# An antibody Fv against a molybdopterin synthase sulfur carrier subunit

The target was the molybdopterin synthase sulfur carrier subunit from an Acidiferrobacteraceae bacterium.

Target sequence: MDLKIKLVGRLKEYWNDGSSVEVTEGATVLDVLKQLNIPDEEAGMVAINDESVPRKERGIVKVVPGDSMTILPMVHGG

Starting heavy (HC) and light (LC) chains, each numbered sequentially: VH: QVQLKESGPGILQPSQTLSLTCSFSGFSLSTPSIYISWIRQPSGKGLEWLAHISINDRKLYNPSLKSRLKISKDTSNNQVFLKITSVDTADTATYYCVQFDFSYWGQGTSVTVSS VL: DIVLTQSPGSLAVSLGQRATISCRASESLSVLDGTLLHWYQQKPGQPPKLLIYRGDILDSGIPDRFSGSGSRTDFTLTINPVEADDVATYYCQQGWDAVETFGAGTKLEIK

Folding the sequences together gives this model.
């Protein structure tokens, strides 16, 4: 499935090849971070469709077709 | 306690290579990814970001200076290095090393490129 | 590169009054409540000191007479009331782009 993705700030160093990445159906937020080689601790905020995904839920929240994900870097502890 | 301290040559001549060292302490080697940045400030002027290096060895340079900058690290000695080649008087500034997110700044080291 | 335009370049404010410093970004620095605009204070002979991060969050130990507001492209640092210890230069800084940039600074003086 294709996931729309936007990496902000220094996270652009991990992936900048277009606006979409192909992920396995049923992938969690953590699975997407791992696929992009982004350590969980470097992702300060993850939003799906303009809703924040709490850090403790990254291992259980799944992406679905048509989702848009934005990842902000960790800055000043958030 | 996070601490950073810069060291450098103080004074050098045009065309030489500026070598700067950042010695740091106060964070765990097993902690999440950390990066160190170099920022400079000419006397009485604003702040210019130069480069950063992460503990995971990712590097990024200010594009306007990229051809002259080289950042590196020595993780076993908690040091980060910056080299600036072919200096001129425009490189005269106070140089700071800064731990990620710009919360922790070194005291700065003054560098003068004299003609 | 993202350009940060601070205004005014300098201002003089009476003790006890309000000081307002503007920072305008050449592109949006926000998504949801995620804002990557930060404010620093620098006194002569010292490194910059973080005041406010992510637009409106005070750093530890910063008095609440400092506040940040704004979103997307327009941001404001407010000092109210101004005290003698506030004489300094103030910088905004963005981490939205991989290349990080600062505003040119705003010098605050007491009149």
């Amino acid at each position: 499935m294709d996931l729309k993705i936007k990496l902000v700030g220094r996270l652009k160093e991990y992936w900048n090849d277009g606006s979409s990445v192909e992920v396995t159906e049923g992938a969690t937020v953590l699975d997407v971070l791992k696929q992009l080689n982004i350590p969980d601790e470097e992702a300060g905020m993850v939003a799906i469709n303009d809703e924040s995904v709490p850090r403790k839920e990254r291992g259980i929240v799944k992406v679905v077709p048509g989702d848009s994900m934005t990842i902000l870097p960790m800055v000043h502890g958030g | 306690q996070v601490q950073l301290k810069e060291s450098g040559p103080g004074i050098l001549q045009p065309s030489q290579t500026l070598s700067l060292t950042c010695s740091f302490s106060g964070f765990s080697l097993s902690t999440p990814s950390i990066y160190i940045s170099w920022i400079r400030q000419p006397s009485g002027k604003g702040l210019e970001w130069l480069a950063h290096i992460s503990i995971n060895d990712r590097k990024l340079y200010n594009p306007s200076l990229k051809s002259r900058l080289k950042i590196s690290k020595d993780t076993s000695n908690n040091q980060v290095f910056l080299k600036i080649t072919s200096v001129d008087t425009a490189d005269t500034a106070t140089y700071y090393c800064v731990q990620f997110d710009f919360s922790y700044w070194g005291q700065g080291t003054s560098v003068t490129v004299s003609s | 590169d993202i350009v940060l335009t601070q205004s005014p370049g300098s201002l003089a404010v009476s003790l006890g009054q309000r000081a307002t410093i503007s920072c305008r970004a050449s592109e949006s620095l926000s998504v949801l409540d995620g804002t990557l605009l930060h404010w620093y204070q620098q006194k002569p002979g010292q490194p910059p000191k973080l005041l406010i991060y992510r637009g409106d969050i005070l750093d530890s130990g910063i008095p609440d007479r400092f506040s940040g507001s704004g979103s997307r492209t327009d941001f404001t640092l407010t000092i109210n009331p101004v005290e003698a210890d506030d004489v300094a230069t103030y910088y905004c800084q963005q981490g939205w782009d991989a290349v990080e940039t600062f505003g040119a600074g705003t010098k605050l003086e007491i009149k």

All structures and changes in binding described here were predicted, not measured.

## The target's C-terminal stretch

The first design swapped D to Q at HC position 101 and R to H at LC position 54, and was predicted to perform far worse than the starting antibody. HC D101 had made a backbone hydrogen bond with target H76, while LC R54 had lain against target V75 and G78 and bonded to the G78 backbone. Neither replacement could be placed reliably, so the cause remained unclear.

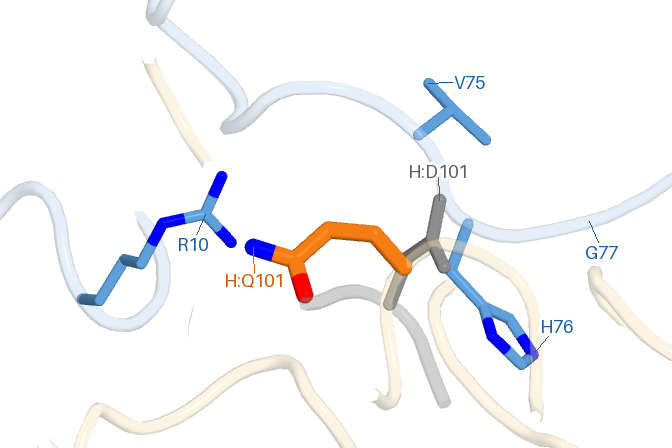
HC D101Q, with the old side chain gray, the new one orange and target R10, V75, H76 and G77 blue. In every panel, a dashed line is a polar contact in that particular model; the text goes by what most predictions agree on, which may be fewer bonds.

With L to V at LC position 32 and L to Y at LC position 36, predicted binding was much weaker. In CDR-L1, L32 had reached target M45, D50 and E51, whereas valine reached only D50. The tyrosine kept leucine's contacts with target L72, P73 and V75 and added a hydrogen bond to the P73 backbone. Either swap could have been responsible.

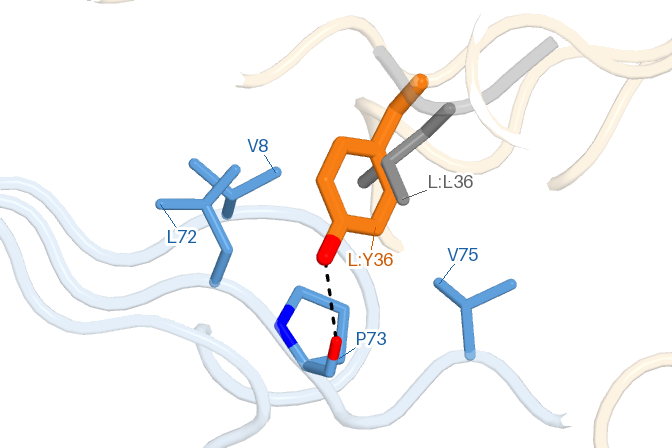
LC L36Y with target V8, L72, P73 and V75.

Modelling P to R at HC position 32 with L to V at LC position 36 appeared to impair binding. The proline had only grazed target E41, and arginine found no lasting partner. Valine kept target L72 but lost P73 and V75, so it may have been too short for this hydrophobic patch.

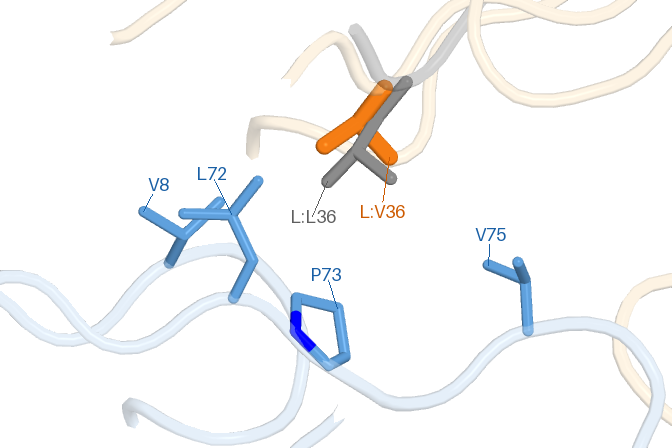
LC L36V with target V8, L72, P73 and V75.

The next design carried S to R at HC position 103, with no net effect on computed binding. Serine in CDR-H3 had only brushed target H76, whereas arginine lay against it and formed a hydrogen bond. The salt bridge from LC D97 to target K12 disappeared, perhaps cancelling that gain. The starting antibody remained the current lead.

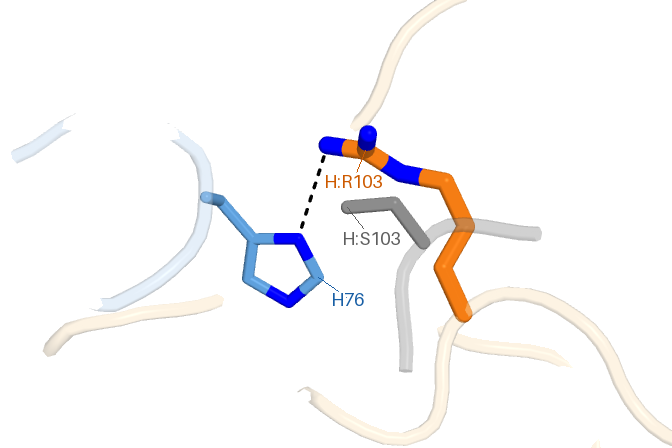
HC S103R with target H76.

## The target's sheet face and the loop around K12

A design with N to H at HC position 56 and G to V at LC position 34 was predicted to do worse than the current lead. Histidine skimmed target P39 and E42, where asparagine had held nothing steadily, and valine firmed up glycine's marginal contact with target M45 and L72. However, HC R58 lost its hydrogen bond to target Y14, and LC L32 lost target E51. These losses may have outweighed the new packing.

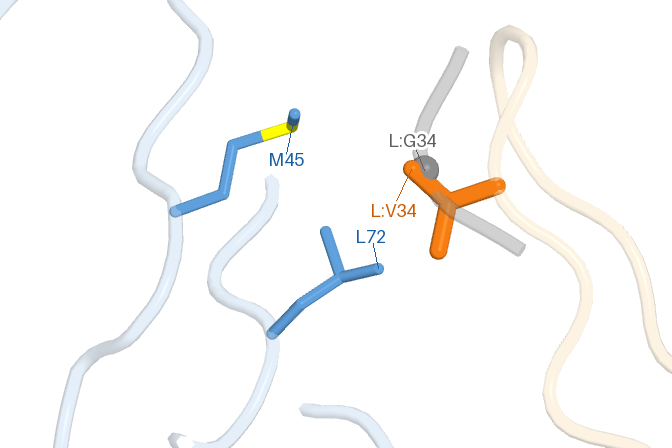
LC G34V with target M45 and L72.

After D to H at LC position 97, predicted binding was weaker. This CDR-L3 aspartate had formed the salt bridge with target K12, while the largely uncharged histidine merely grazed target G9. Losing the charge pair was the likely cost.

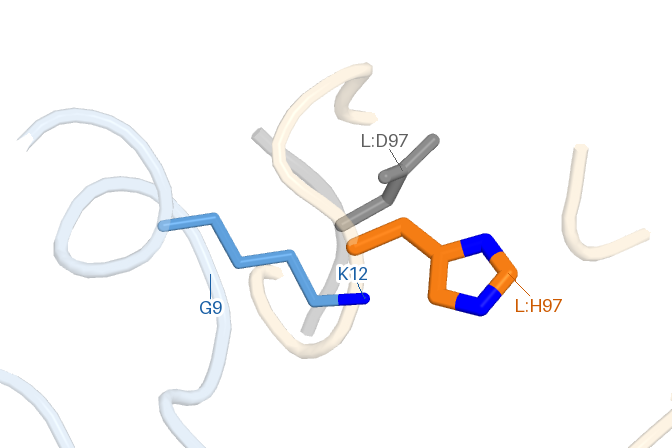
LC D97H with target G9 and K12.

S to G at HC position 103, modelled with V to I at LC position 31, appeared to enhance binding. Isoleucine kept valine's contact with target L72, and its extra carbon extended the packing to T70. Glycine had no steady contact itself, but its neighbours gained some: HC D101 added hydrogen bonds to target H76 and G77, and HC F102 settled against G77. A more pliable CDR-H3, fuller packing or both could have helped. This design became the current lead.

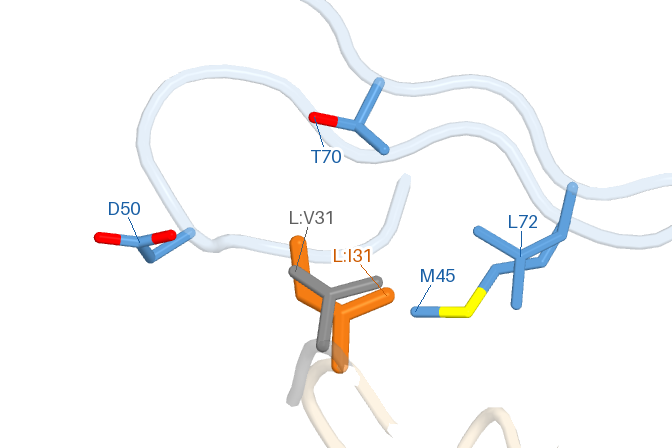
LC V31I with target M45, D50, T70 and L72.

## The target's charged helices and the patch around P73

Swapping Y to W at HC position 35 and L to I at HC position 60 left predicted binding about the same. Tryptophan lay against target R10, as tyrosine had, and added a hydrogen bond to E42. Isoleucine met target R10 and E13, where leucine had only brushed E13. Hydrogen bonds from HC H52 to target E13 and from HC D101 to target H76 were lost, suggesting an even trade. Neither swap was kept.

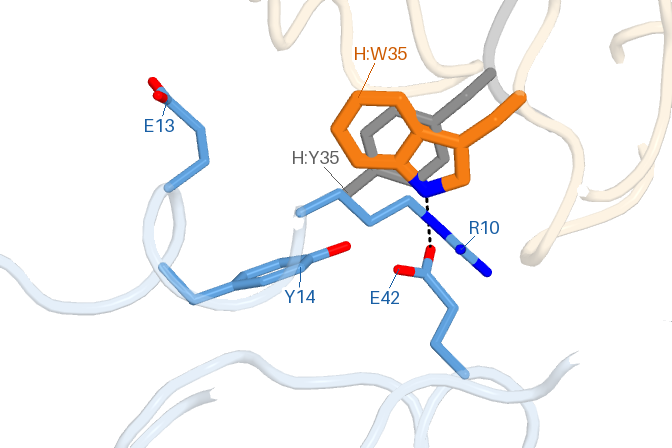
HC Y35W with target R10, E13, Y14 and E42.

The design with L to F at LC position 36 alone was predicted to perform far worse than the current lead. Leucine had been resting on target L72 and P73, and the ring added V8 and V75. Yet CDR-H3 lost contacts with target H76 and G78. I would infer that the bulkier side chain disturbed how the target's tail was seated.

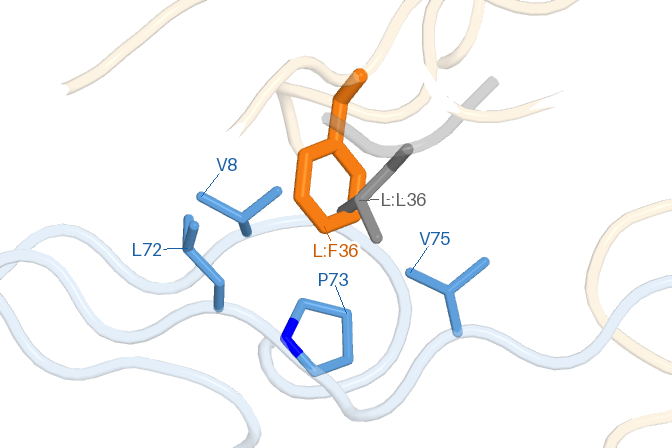
LC L36F with target V8, L72, P73 and V75.

With Y to W at HC position 35 and L to F at LC position 36 together, computed binding was much weaker. Tryptophan again bonded to target E42, and phenylalanine added target V75, but hydrogen bonds to target E13 and H76 were lost. Given its result alone, the phenylalanine was probably enough to explain the drop.

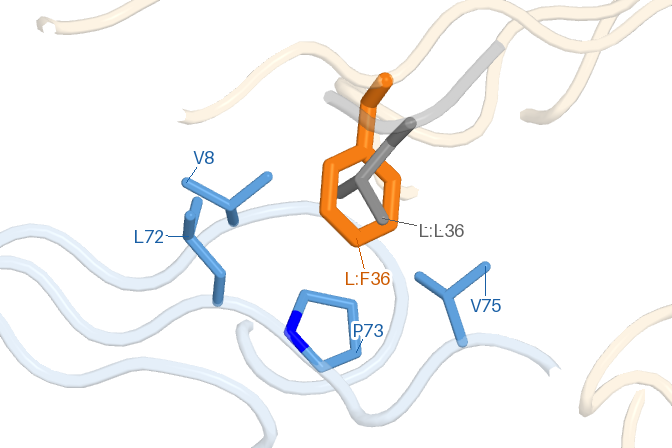
LC L36F, here accompanying HC Y35W, with target V8, L72, P73 and V75.

Modelling I to F at HC position 55 appeared to strengthen binding. This CDR-H2 isoleucine had made no consistent contact, whereas the ring reached target P39 and E42, plausibly covering the proline and the glutamate's aliphatic stem. Nearby, HC N56 gained a hydrogen bond to target Y14 and HC R58 a salt bridge to target E13, although HC D101 gave up a bond to target H76. The swap joined the current lead.

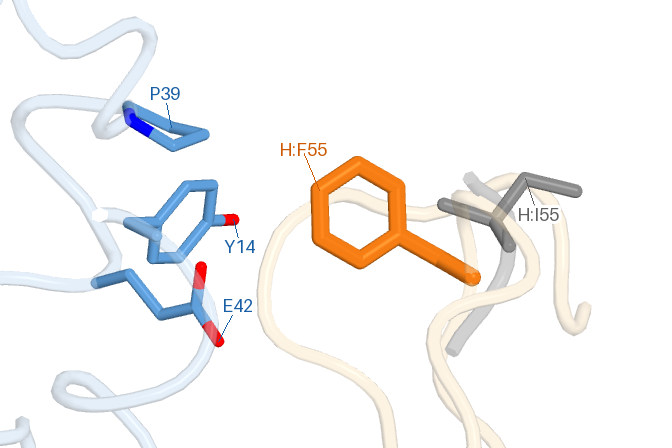
HC I55F with target Y14, P39 and E42.

On this background, Y to W at HC position 35 impaired predicted binding. Both rings lay against target R10, and this time tryptophan made no bond to E42. HC R58 lost its bridge to target E13, and LC Y53 its hydrogen bond to the target H76 backbone. As in the earlier designs, the larger ring seemed to cost polar contacts elsewhere.

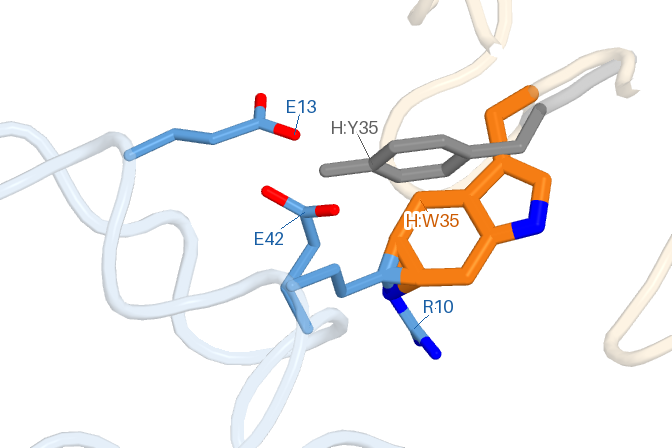
HC Y35W with target R10, E13 and E42.

## CDR-L3 and CDR-L1

The design with A to M at LC position 98 was predicted to do worse than the current lead. Alanine had sat lightly beside target G9, R10 and K12. Methionine packed against K12, but LC Y53 lost its bond to target H76. The local contacts offered no clear explanation.

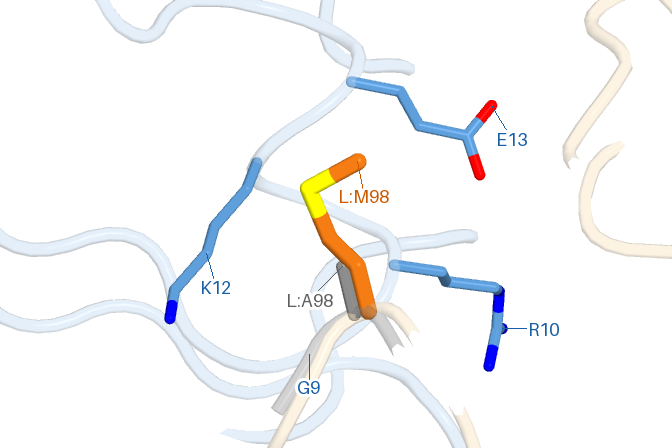
LC A98M with target G9, R10, K12 and E13.

After W to Y at LC position 96, computed binding was weaker. The backbone hydrogen bond with target G9 survived, but tyrosine traded the indole's packing on target V8 and L72 for a hydrogen bond and packing with K6. That polar contact was probably a poor substitute for covering hydrophobic surface.

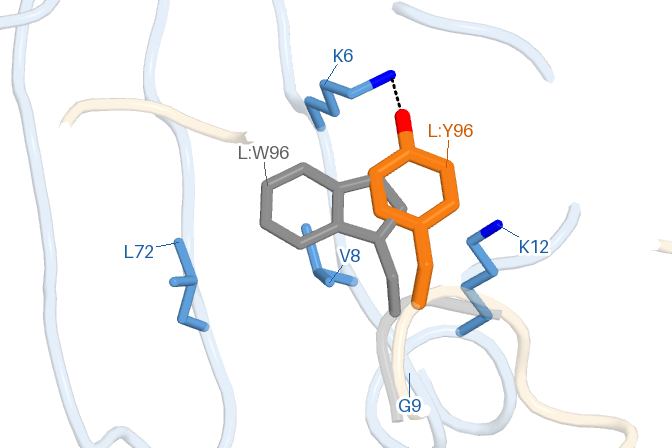
LC W96Y with target K6, V8, G9, K12 and L72.

L to F at LC position 36, now modelled alongside the lead's HC F55, appeared to impair binding severely. The ring again added target V8 and V75 to L72 and P73, while HC Y104 lost target G78 and LC L32 lost target E51 and S52. Extra bulk here again seemed to unsettle the rest of the interface.

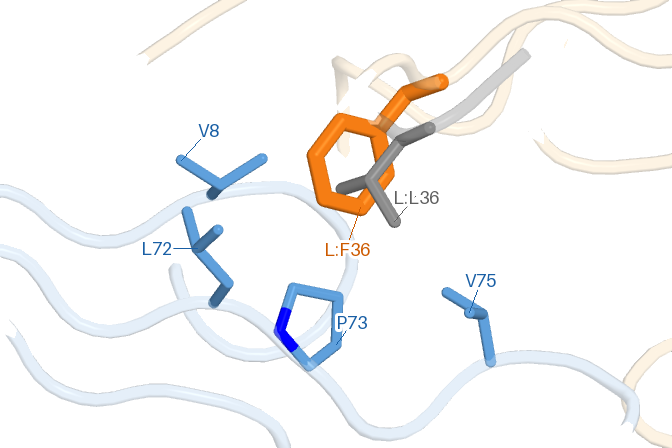
LC L36F with target V8, L72, P73 and V75.

Swapping D to E at LC position 97 and A to F at LC position 98 brought a large fall in predicted binding. Glutamate kept the charge but lost the salt bridge to target K12, only grazing G9, and phenylalanine made no firmer contact than alanine. HC R58 also lost its bridge to target E13. Charge alone seemed insufficient, though the neighbouring ring could have spoiled the geometry.

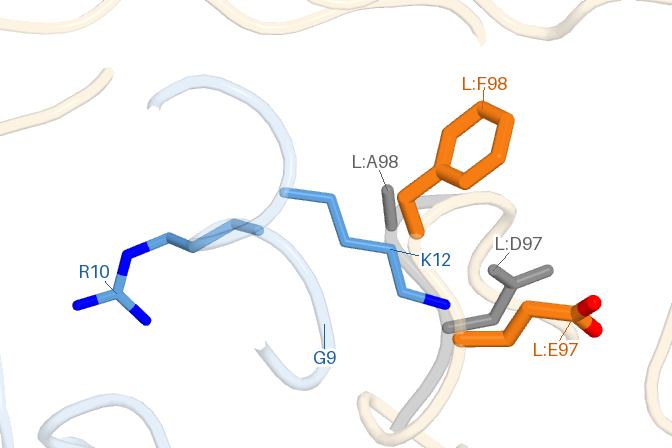
LC D97E and A98F with target G9, R10 and K12.

The design with L to A at LC position 32 was predicted to perform worse than the current lead. Leucine had spanned target M45, D50, E51 and S52, whereas alanine lost E51 and hardly reached the others. As with valine earlier, a shorter side chain apparently left this surface poorly covered.

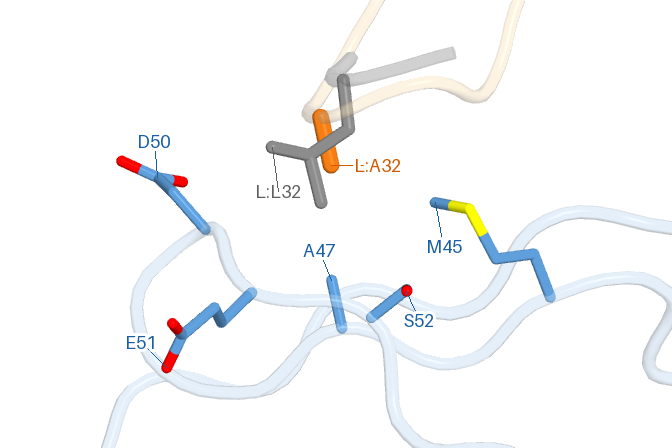
LC L32A with target M45, A47, D50, E51 and S52.

## CDR-H2

With R to V at HC position 58 and L to I at HC position 60, predicted binding was weaker. Valine still touched target E13 and Y14, but could not reproduce arginine's salt bridges to E13 and E42 or its hydrogen bond to Y14. Isoleucine again met target R10 and E13, and HC H52 lost its bond to E13. Removing the positive charge between two glutamates was the likelier cause, although neither swap was tested alone.

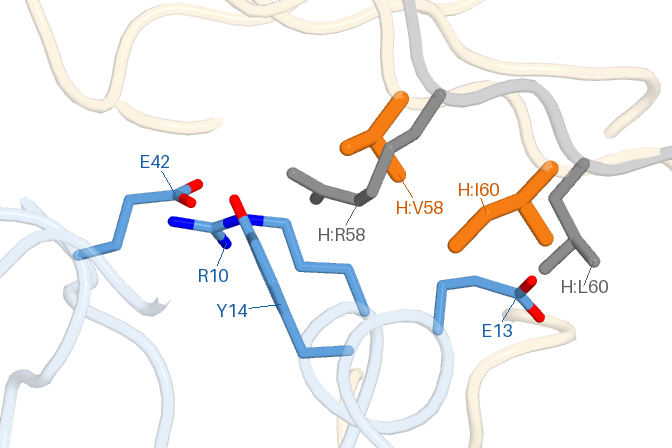
HC R58V and L60I with target R10, E13, Y14 and E42.

## The complex as a whole

The best design carried HC I55F, HC S103G and LC V31I. It was predicted to bind better than the starting antibody, and its interface was modelled with confidence.

Its sequence: VH: QVQLKESGPGILQPSQTLSLTCSFSGFSLSTPSIYISWIRQPSGKGLEWLAHISFNDRKLYNPSLKSRLKISKDTSNNQVFLKITSVDTADTATYYCVQFDFGYWGQGTSVTVSS VL: DIVLTQSPGSLAVSLGQRATISCRASESLSILDGTLLHWYQQKPGQPPKLLIYRGDILDSGIPDRFSGSGSRTDFTLTINPVEADDVATYYCQQGWDAVETFGAGTKLEIK

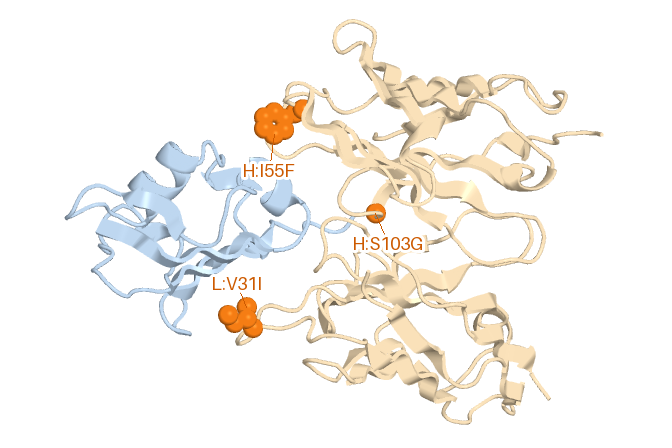
The final complex, with the target pale blue, the binder pale orange and the side chains that differ from the start as orange spheres.

On the target's helices, the predictions favored matched charges and selected aromatics: HC R58 between target E13 and E42, LC D97 opposite target K12, phenylalanine at HC 55 over target P39 and E42, and tyrosine rather than tryptophan at HC 35 against target R10.

On the hydrophobic face, they favored side chains of the right size: LC W96 over target V8 and L72, LC L32 across target M45 and D50 to S52, and LC L36 on target L72 and P73. The target's tail was held by hydrogen bonds from HC D101, LC Y53 and LC D59, with LC R54 against target V75. Isoleucine at LC 31 and glycine at HC 103 were favored as a pair.

The predictions argued most strongly against an aromatic ring at LC 36, and also against enlarging LC 98, shortening LC 32 or replacing the salt-bridging residues. They favored extra packing only where the surrounding interface stayed largely intact.